The target is desulfoferrodoxin, a bacterial iron protein that detoxifies superoxide. The site is made mostly of loops, and the binder is an antibody Fv. All structures and binding effects described here are computed; nothing has been measured.

Target sequence: MEFYKCLKCGNFVIFLTKKSCCTPVCCGEEMTKIIPGTTDAAKEKHVPEVKVDGNKVCVQVGAVAHPMLDAHYIEFVILETKSGYQKRDLKPGDEPKAEFILAPGDEPVAVYENCNLHGLWKTEL

Starting Fv: VH: EVQLVESGGGLVQPGGSLRLSCAASGFTSDVYLSHWVRQAPGKGLEWVAYIDTYDDETSYADSVKGRFTISADTSKNTAYLQMNSLRAEDTAVYYCAREGAVGGKLKDYWGQGTLVTVSS VL: DIQMTQSPSSLSASVGDRVTITCRASQSFYSTFAWYQQKPGKAPKLLIYSASNLYSGVPSRFSGSRSGTDFTLTISSLQPEDFATYYCQQFTIDLKLFTFGQGTKVEIK

Structure prediction before any mutation:
Amino acid sequence: MEFYKCLKCGNFVIFLTKKSCCTPVCCGEEMTKIIPGTTDAAKEKHVPEVKVDGNKVCVQVGAVAHPMLDAHYIEFVILETKSGYQKRDLKPGDEPKAEFILAPGDEPVAVYENCNLHGLWKTEL
Amino acid sequence: EVQLVESGGGLVQPGGSLRLSCAASGFTSDVYLSHWVRQAPGKGLEWVAYIDTYDDETSYADSVKGRFTISADTSKNTAYLQMNSLRAEDTAVYYCAREGAVGGKLKDYWGQGTLVTVSS
Amino acid sequence: DIQMTQSPSSLSASVGDRVTITCRASQSFYSTFAWYQQKPGKAPKLLIYSASNLYSGVPSRFSGSRSGTDFTLTISSLQPEDFATYYCQQFTIDLKLFTFGQGTKVEIK
């Protein structure tokens, strides 16, 4: 999955198709492609902790549970699978956790999470 | 019950220094956002600084940057504001506030304030 | 250049009136918003966070909404205990800055 963000307003997008010849424009500027794990935050605090139990995928962000405060929280968790993806929105006050169910025959590929302050993080499965 | 109590306010001459403390009781999490917010007599609220105890990140209002330093000692459940090079316009009631999550709910706590007067 | 323009600066209303207070952000930033109530001689109290979420224990007559850069606090039926000063607050996420509006004093006739 490829992620793009407007550094002015915070719009955050993915392409539903992987074939793109153009960079999106937001707030008068080209959006910035976001590479997971490139901010100055600690990995043990942001890299998703993932457990797969049968068809159930359980995620906590991260090994040290991330705060869920109004100014500092995890905005969403995405499970990428071989056949698609699932997204769970989180809000301040929630636990920094998400749970997913795989369709029959599907396989998990990666888990992403986005911290409002410290950006996008990924765990390969 | 959670309580925040500010201390360290008083009268100080311009150019002087003060250190404010914000001691919490009944609050058991080590992960929170601690703020200082000030209010000059008869005026509105002005945010001063925060510290995020998760990663020790700090931020300051432009009016105090370079003069004030916020810190926290989670083992003492206390936040501090070191105020240097004080000016008359720093005269205000200084509130500490704390945002945390308790029992899966967002919680916002405020102290009752401590007065700082900067005057010759 | 982060500015919050809060209006009106004061208003006078009767018990039972619908009261609306507006804050306008100077630009469309990646931000979160809150509303506070302050009574004379007391610390502020949080009413609304994340623009529209009611803080625990706050009466349901208070509500918040966002339309673009305009943020609104509404009191659906003013009560005698709502006589206070109200402040909006913005947190600009990428700059890590909090900014309060100038305040709105609500007086009961």

Numbering is sequential along each chain. Antibody residues are marked heavy-chain or light-chain, and unmarked residues belong to the target. At the start, the heavy chain meets Lys45, the loop from Val64 to His72, and His118. The light chain shares that loop at Asp70 and Ala71, and also reaches Cys9, Gly10, Asn116 and Leu117. Each design is compared with the parent sequence, meaning the best one so far.

## Design 1

Heavy-chain G100L is paired with light-chain Y30R. The CDR-H3 glycine grazes Leu69, while the CDR-L1 tyrosine lies against Lys5, Cys9, Gly10 and Asn116 and hydrogen-bonds to Glu75. This binder should hold the target more avidly than the starting sequence, and it becomes the parent.

The arginine keeps Cys9 and Gly10 and bonds to the Asn116 backbone, despite nearby positive Lys5. The leucine adds little contact, though it may stiffen CDR-H3. Either mutation could be responsible.

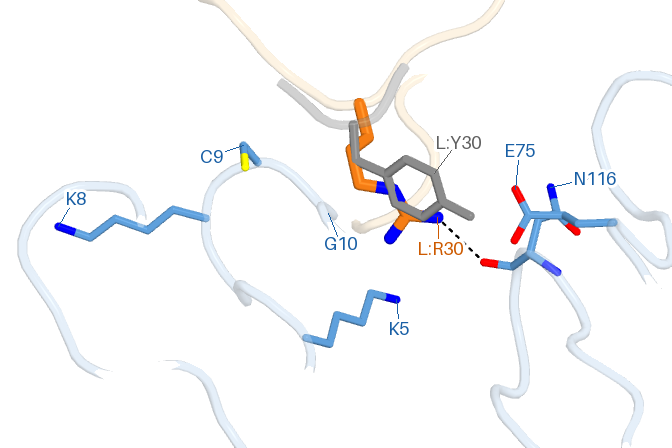
Light-chain Y30R near Lys5, Cys9, Gly10 and Asn116, with the old side chain gray, the new one orange and target residues blue. In every panel, a dashed line is a polar contact in that particular model; the text goes by what most predictions agree on, which may be fewer bonds.

## Design 2

Heavy-chain Y54L comes with light-chain T32Q. The CDR-H2 tyrosine covers Lys45 and Val64 through Pro67, bonding to the Lys45 and Val64 backbones; the CDR-L1 threonine bonds to Asp70. The variant is predicted to perform far worse than the parent sequence.

No reliable complex emerges. Leucine lacks the ring and hydroxyl behind those contacts, a plausible cause, but the longer glutamine could also crowd Asp70.

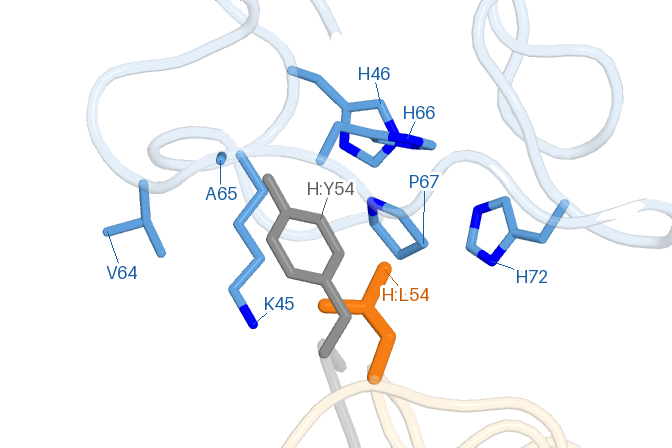
Heavy-chain Y54L beside Lys45, Val64, His66 and Pro67.

## Design 3

Heavy-chain L106Y replaces a CDR-H3 leucine resting on Leu69. The variant shows essentially unchanged predicted binding and is not kept.

The tyrosine extends to Asp70, Pro92 and Gly93 and bonds to the Asp70 backbone. However, heavy-chain Glu99 and light-chain Thr32 lose their bonds to Asp70, so gains and losses may cancel.

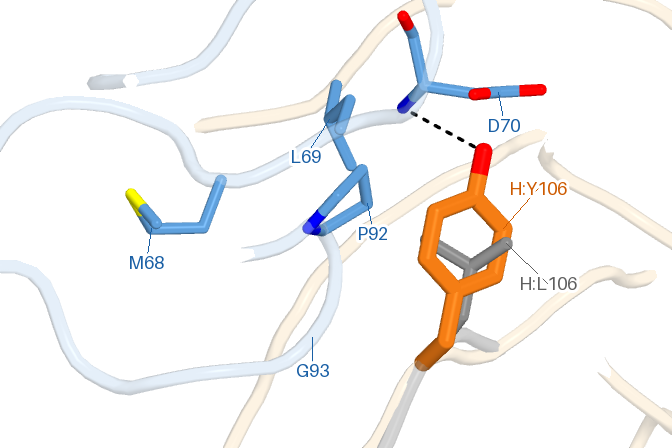
Heavy-chain L106Y among Leu69, Asp70, Pro92 and Gly93.

## Design 4

Heavy-chain D52N alters a CDR-H2 aspartate that hydrogen-bonds to His72. Introduced into the parent sequence, it compromises the predicted affinity.

Asparagine still makes the bond, so the contacts do not explain the loss. A charged carboxylate may simply be the stronger partner for this histidine.

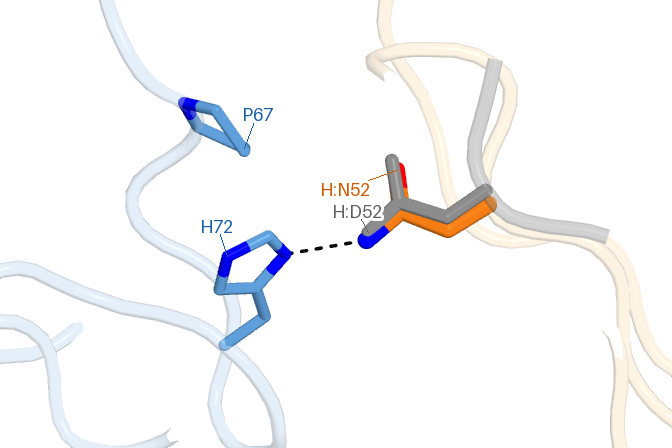
Heavy-chain D52N near His72 and Pro67.

## Design 5

Light-chain T32S/F91Y changes the threonine bonded to Asp70 and a CDR-L3 phenylalanine lying on Ala71 and Leu117. The computed verdict is a loss.

Serine keeps the bond but no longer presses against Asp70, and neither does light-chain Tyr49. The new tyrosine retains both neighbors. The missing methyl group could matter, as could a hydroxyl added to a nonpolar patch.

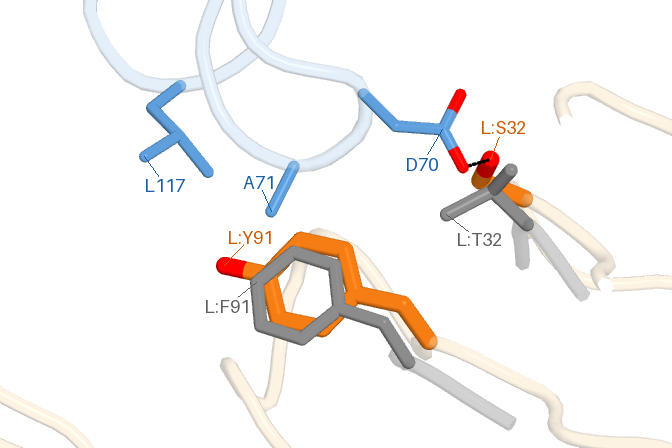
Light-chain T32S/F91Y with Asp70, Ala71 and Leu117.

## Design 6

Heavy-chain Y32I/G104Y joins light-chain F98S. The original residues only brush Leu69, Gly93 and Ala71, respectively. Predicted association is strongly disfavored relative to the parent sequence.

The variant finds no dependable binding mode. Removing two aromatics and a loop glycine may disturb the antibody's own structure, which these faint target contacts would not reveal.

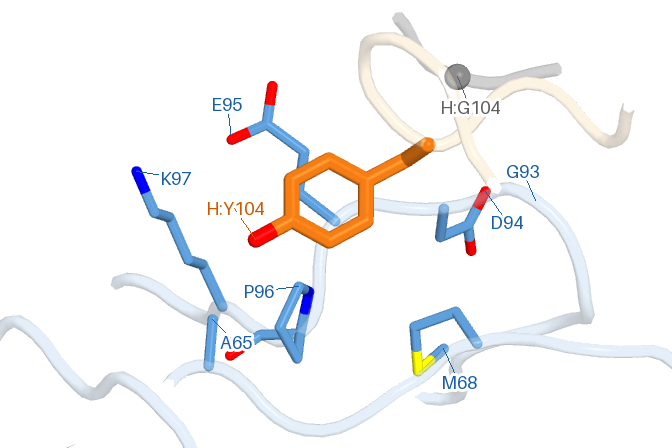
Heavy-chain G104Y laid onto the parent's pose, near Met68, Gly93, Asp94 and Glu95.

## Design 7

Heavy-chain A101S/K105E/L106Y reworks CDR-H3. The alanine touches Met68 and Gly93, the lysine makes a backbone-to-backbone bond with Gly93, and the leucine sits on Leu69. This binder should engage the target more avidly than the parent sequence, and all three mutations carry forward.

Serine bonds to the Met68 backbone, tyrosine bonds to the Asp70 backbone and covers Leu69, Pro92 and Gly93, and glutamate only skims Gly93. Since heavy-chain L106Y alone was neutral, the gain probably needs at least one of its companions.

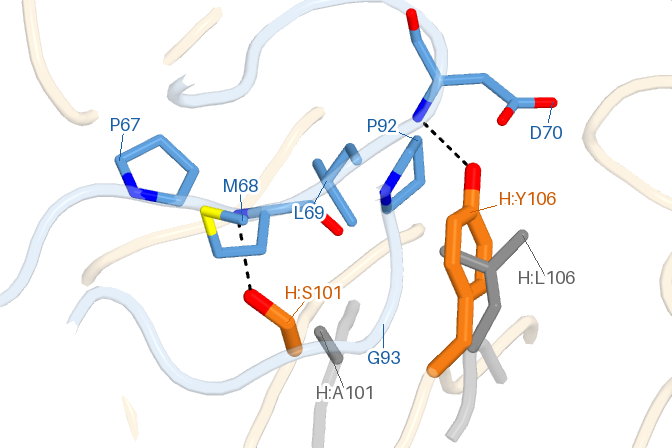
Heavy-chain A101S/L106Y beside Met68, Leu69, Asp70, Pro92 and Gly93.

## Design 8

Heavy-chain E57D accompanies the light-chain reversion R30Y. The CDR-H2 glutamate bonds to His118, and the arginine sits near Lys5. The variant is expected to perform worse than the parent sequence.

Tyrosine regains its Glu75 bond, but the aspartate, one carbon shorter than glutamate, loses hold of His118. Either the shorter reach or the loss of arginine could account for the result.

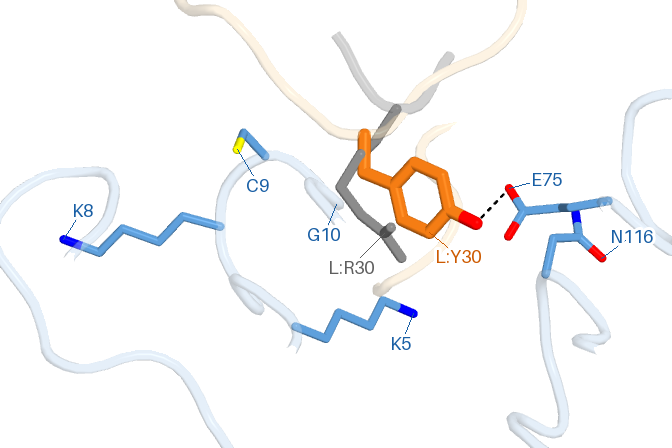
Light-chain R30Y near Lys5, Cys9, Gly10 and Glu75.

## Design 9

Light-chain Y49F/F91P/I93L changes a framework tyrosine on Pro92, the phenylalanine on Ala71, and an isoleucine at the edge of Asn116 and Leu117. The variant shows much poorer predicted binding.

The proline contacts Asp70 instead of Ala71, and the other two replacements make only glancing contacts. Proline removes a ring and may distort CDR-L3, making it the likeliest cause, though it is not tested alone.

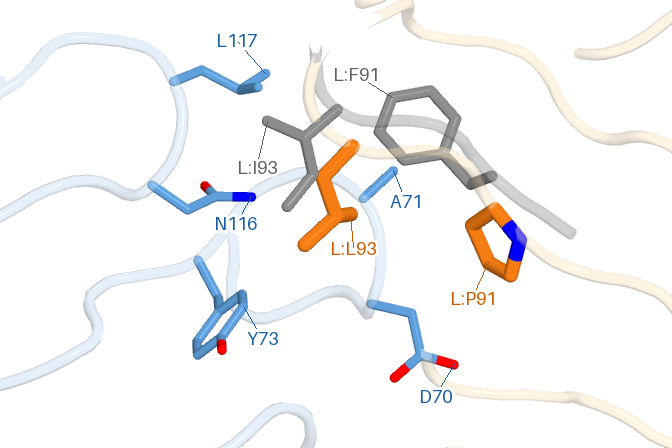
Light-chain F91P/I93L near Asp70, Ala71, Asn116 and Leu117.

## Design 10

Light-chain Y49N changes only the framework tyrosine resting on Pro92. Introduced into the binder, it improves the predicted affinity and joins the parent sequence.

Asparagine gives up Pro92 to hydrogen-bond with Asp70, and heavy-chain Tyr106 also settles against Asp70, although heavy-chain Ser101 loses its Met68 bond. A compact amide donor seems to serve this carboxylate better than a bulky ring does.

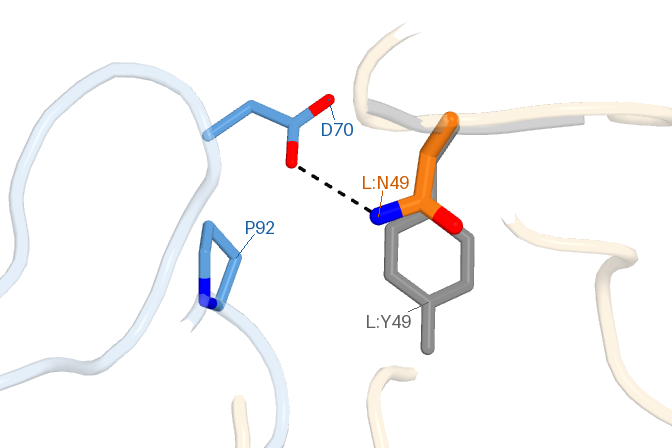
Light-chain Y49N with Asp70 and Pro92.

## Design 11

Heavy-chain V102I is combined with light-chain K96R. The CDR-H3 valine has no lasting target contact, and the CDR-L3 lysine leans on Leu117. The computed verdict is neutral, so the parent sequence stands.

Isoleucine also stays off the target, while arginine keeps Leu117, presumably through the aliphatic stem it shares with lysine.

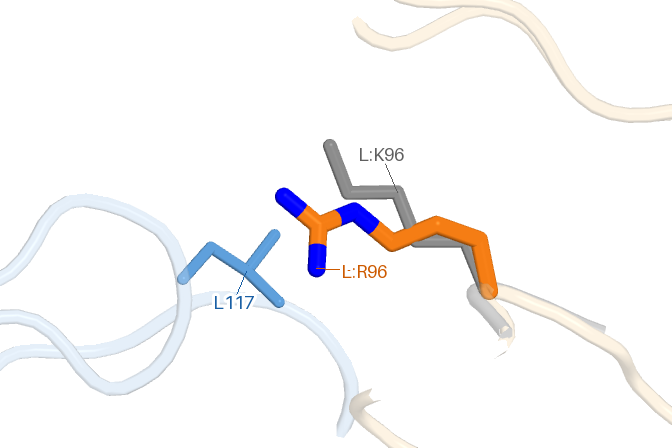
Light-chain K96R against Leu117.

## Design 12

Light-chain S52D/K96R pairs the same change at the lysine on Leu117 with one at a CDR-L2 serine clear of the target. Predicted association is on par with the parent sequence, which is retained.

The aspartate makes no stable contact. Arginine now bonds to the Leu117 backbone, without evident benefit.

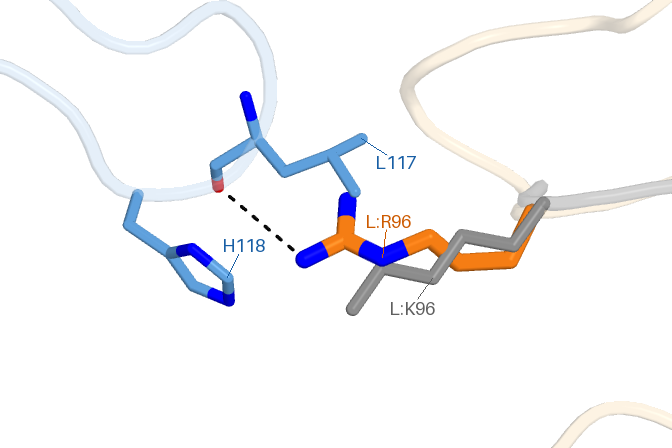
Light-chain K96R near Leu117 and His118.

## Design 13

Light-chain F29V/A51T alters CDR-L1 and CDR-L2 residues that make no persistent target contact. This binder should bind less avidly than the parent sequence.

Neither replacement engages the target, so direct contacts offer no explanation. The effect may pass through loop shape; across the interface, heavy-chain Thr53 loses its backbone bond to Lys43.

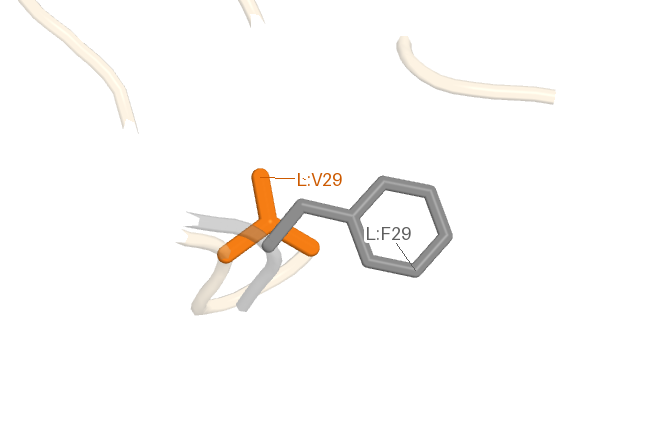
Light-chain F29V, with no target residue close enough to draw.

## Design 14

The heavy-chain reversion Y106L comes with light-chain F91Y. The tyrosine spans Leu69, Asp70, Pro92 and Gly93 and bonds to the Asp70 backbone; the phenylalanine covers Ala71 and Leu117. The variant is predicted to perform worse than the parent sequence.

Leucine makes only fleeting contacts, and light-chain Tyr91 loses Leu117. Both may cost something, and light-chain F91Y has now appeared in two predicted losses.

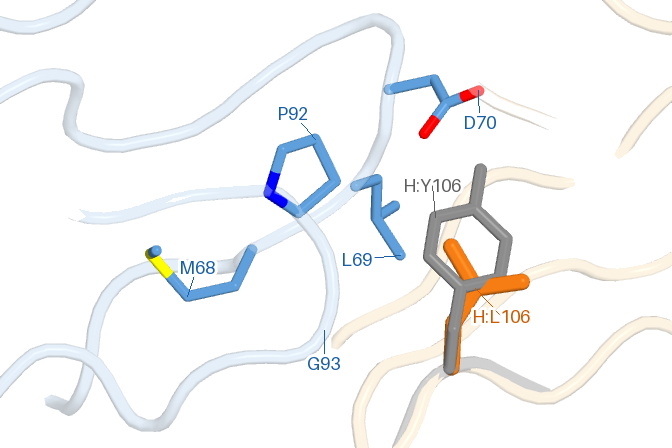
Heavy-chain Y106L near Leu69, Asp70, Pro92 and Gly93.

## Design 15

Light-chain S50L replaces a CDR-L2 serine that bonds to Asp70 through both backbone and hydroxyl. The variant shows far poorer predicted binding.

Leucine lies against Asp70 and Pro92 with neither bond, and heavy-chain Tyr106 loses Pro92 and its Asp70 backbone bond. The nonpolar bulk probably deprives the carboxylate of partners while displacing CDR-H3.

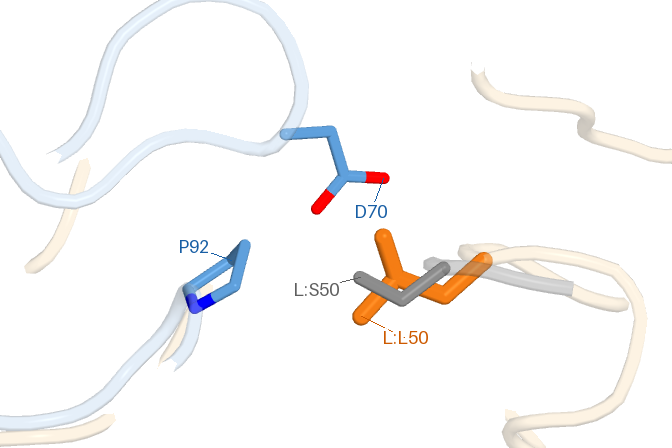
Light-chain S50L beside Asp70 and Pro92.

## Design 16

Heavy-chain D55P accompanies the light-chain reversion N49Y. The CDR-H2 aspartate bonds to His118 while lying against similarly charged Glu44, and the asparagine bonds to Asp70. Together, the mutations compromise the predicted affinity.

Proline scarcely reaches His118, and tyrosine returns to Pro92. Undoing design 10 could be enough to explain this, so the proline's share is uncertain.

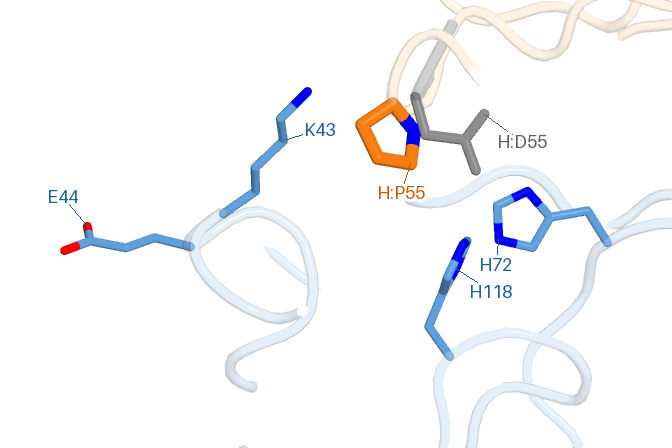
Heavy-chain D55P near Glu44, His72 and His118.

## Design 17

Heavy-chain D55Y is paired with light-chain R30N. The aspartate bonds to His118 beside Glu44, and the arginine rests on Cys9 and Gly10. The computed verdict is a large loss.

Tyrosine contacts Lys45, His46, His72 and His118 and bonds to His46, but the His118 bond disappears, as does the salt bridge from heavy-chain Asp56 to Lys43. Asparagine only grazes Cys9. The new ring apparently cannot make up for what the two mutations remove.

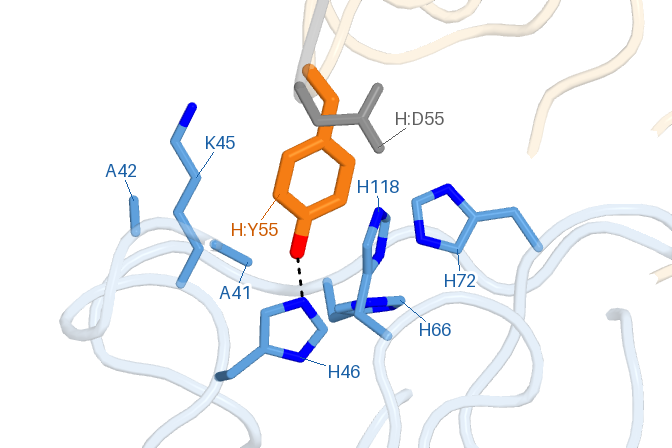
Heavy-chain D55Y among Lys45, His46, His72 and His118.

## What the target wants

The best sequence is design 10, predicted to bind far better than the start, with a confidently modelled interface. It carries heavy-chain G100L/A101S/K105E/L106Y and light-chain Y30R/Y49N.

Final Fv: VH: EVQLVESGGGLVQPGGSLRLSCAASGFTSDVYLSHWVRQAPGKGLEWVAYIDTYDDETSYADSVKGRFTISADTSKNTAYLQMNSLRAEDTAVYYCARELSVGGEYKDYWGQGTLVTVSS VL: DIQMTQSPSSLSASVGDRVTITCRASQSFRSTFAWYQQKPGKAPKLLINSASNLYSGVPSRFSGSRSGTDFTLTISSLQPEDFATYYCQQFTIDLKLFTFGQGTKVEIK

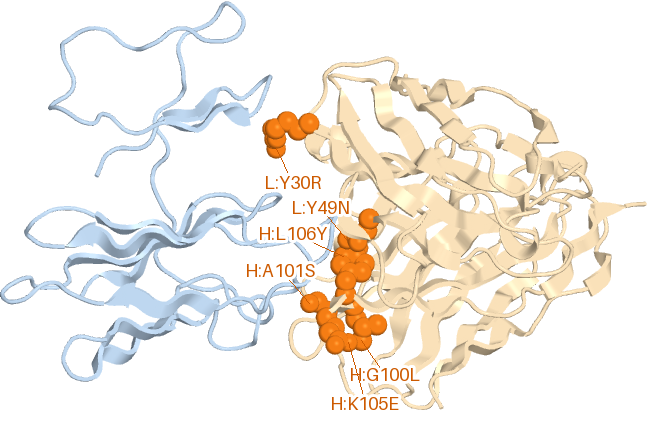
The final complex, with the target pale blue, the binder pale orange and side chains that differ from the start as orange spheres.

The predictions favor small hydrogen-bond donors around Asp70, with single mutations supporting light-chain Asn49 and Ser50. Near the histidines they favor acids: heavy-chain Asp52 for His72 and, less certainly, heavy-chain Asp55 for His118.

On evidence from combined mutations, they also favor rings on the neighboring surfaces: heavy-chain Tyr54 along Val64 to Pro67, heavy-chain Tyr106 across Leu69 and Pro92, and light-chain Phe91 on Ala71 and Leu117. Arginine appears to suit light-chain position 30 beside Cys9 and Gly10, and either lysine or arginine serves at light-chain position 96.

The predictions argue against nonpolar bulk beside the Asp70 carboxylate and against neutralizing the partner of His72. Replacing aromatics or a loop glycine also looks risky, even where they make little contact with the target.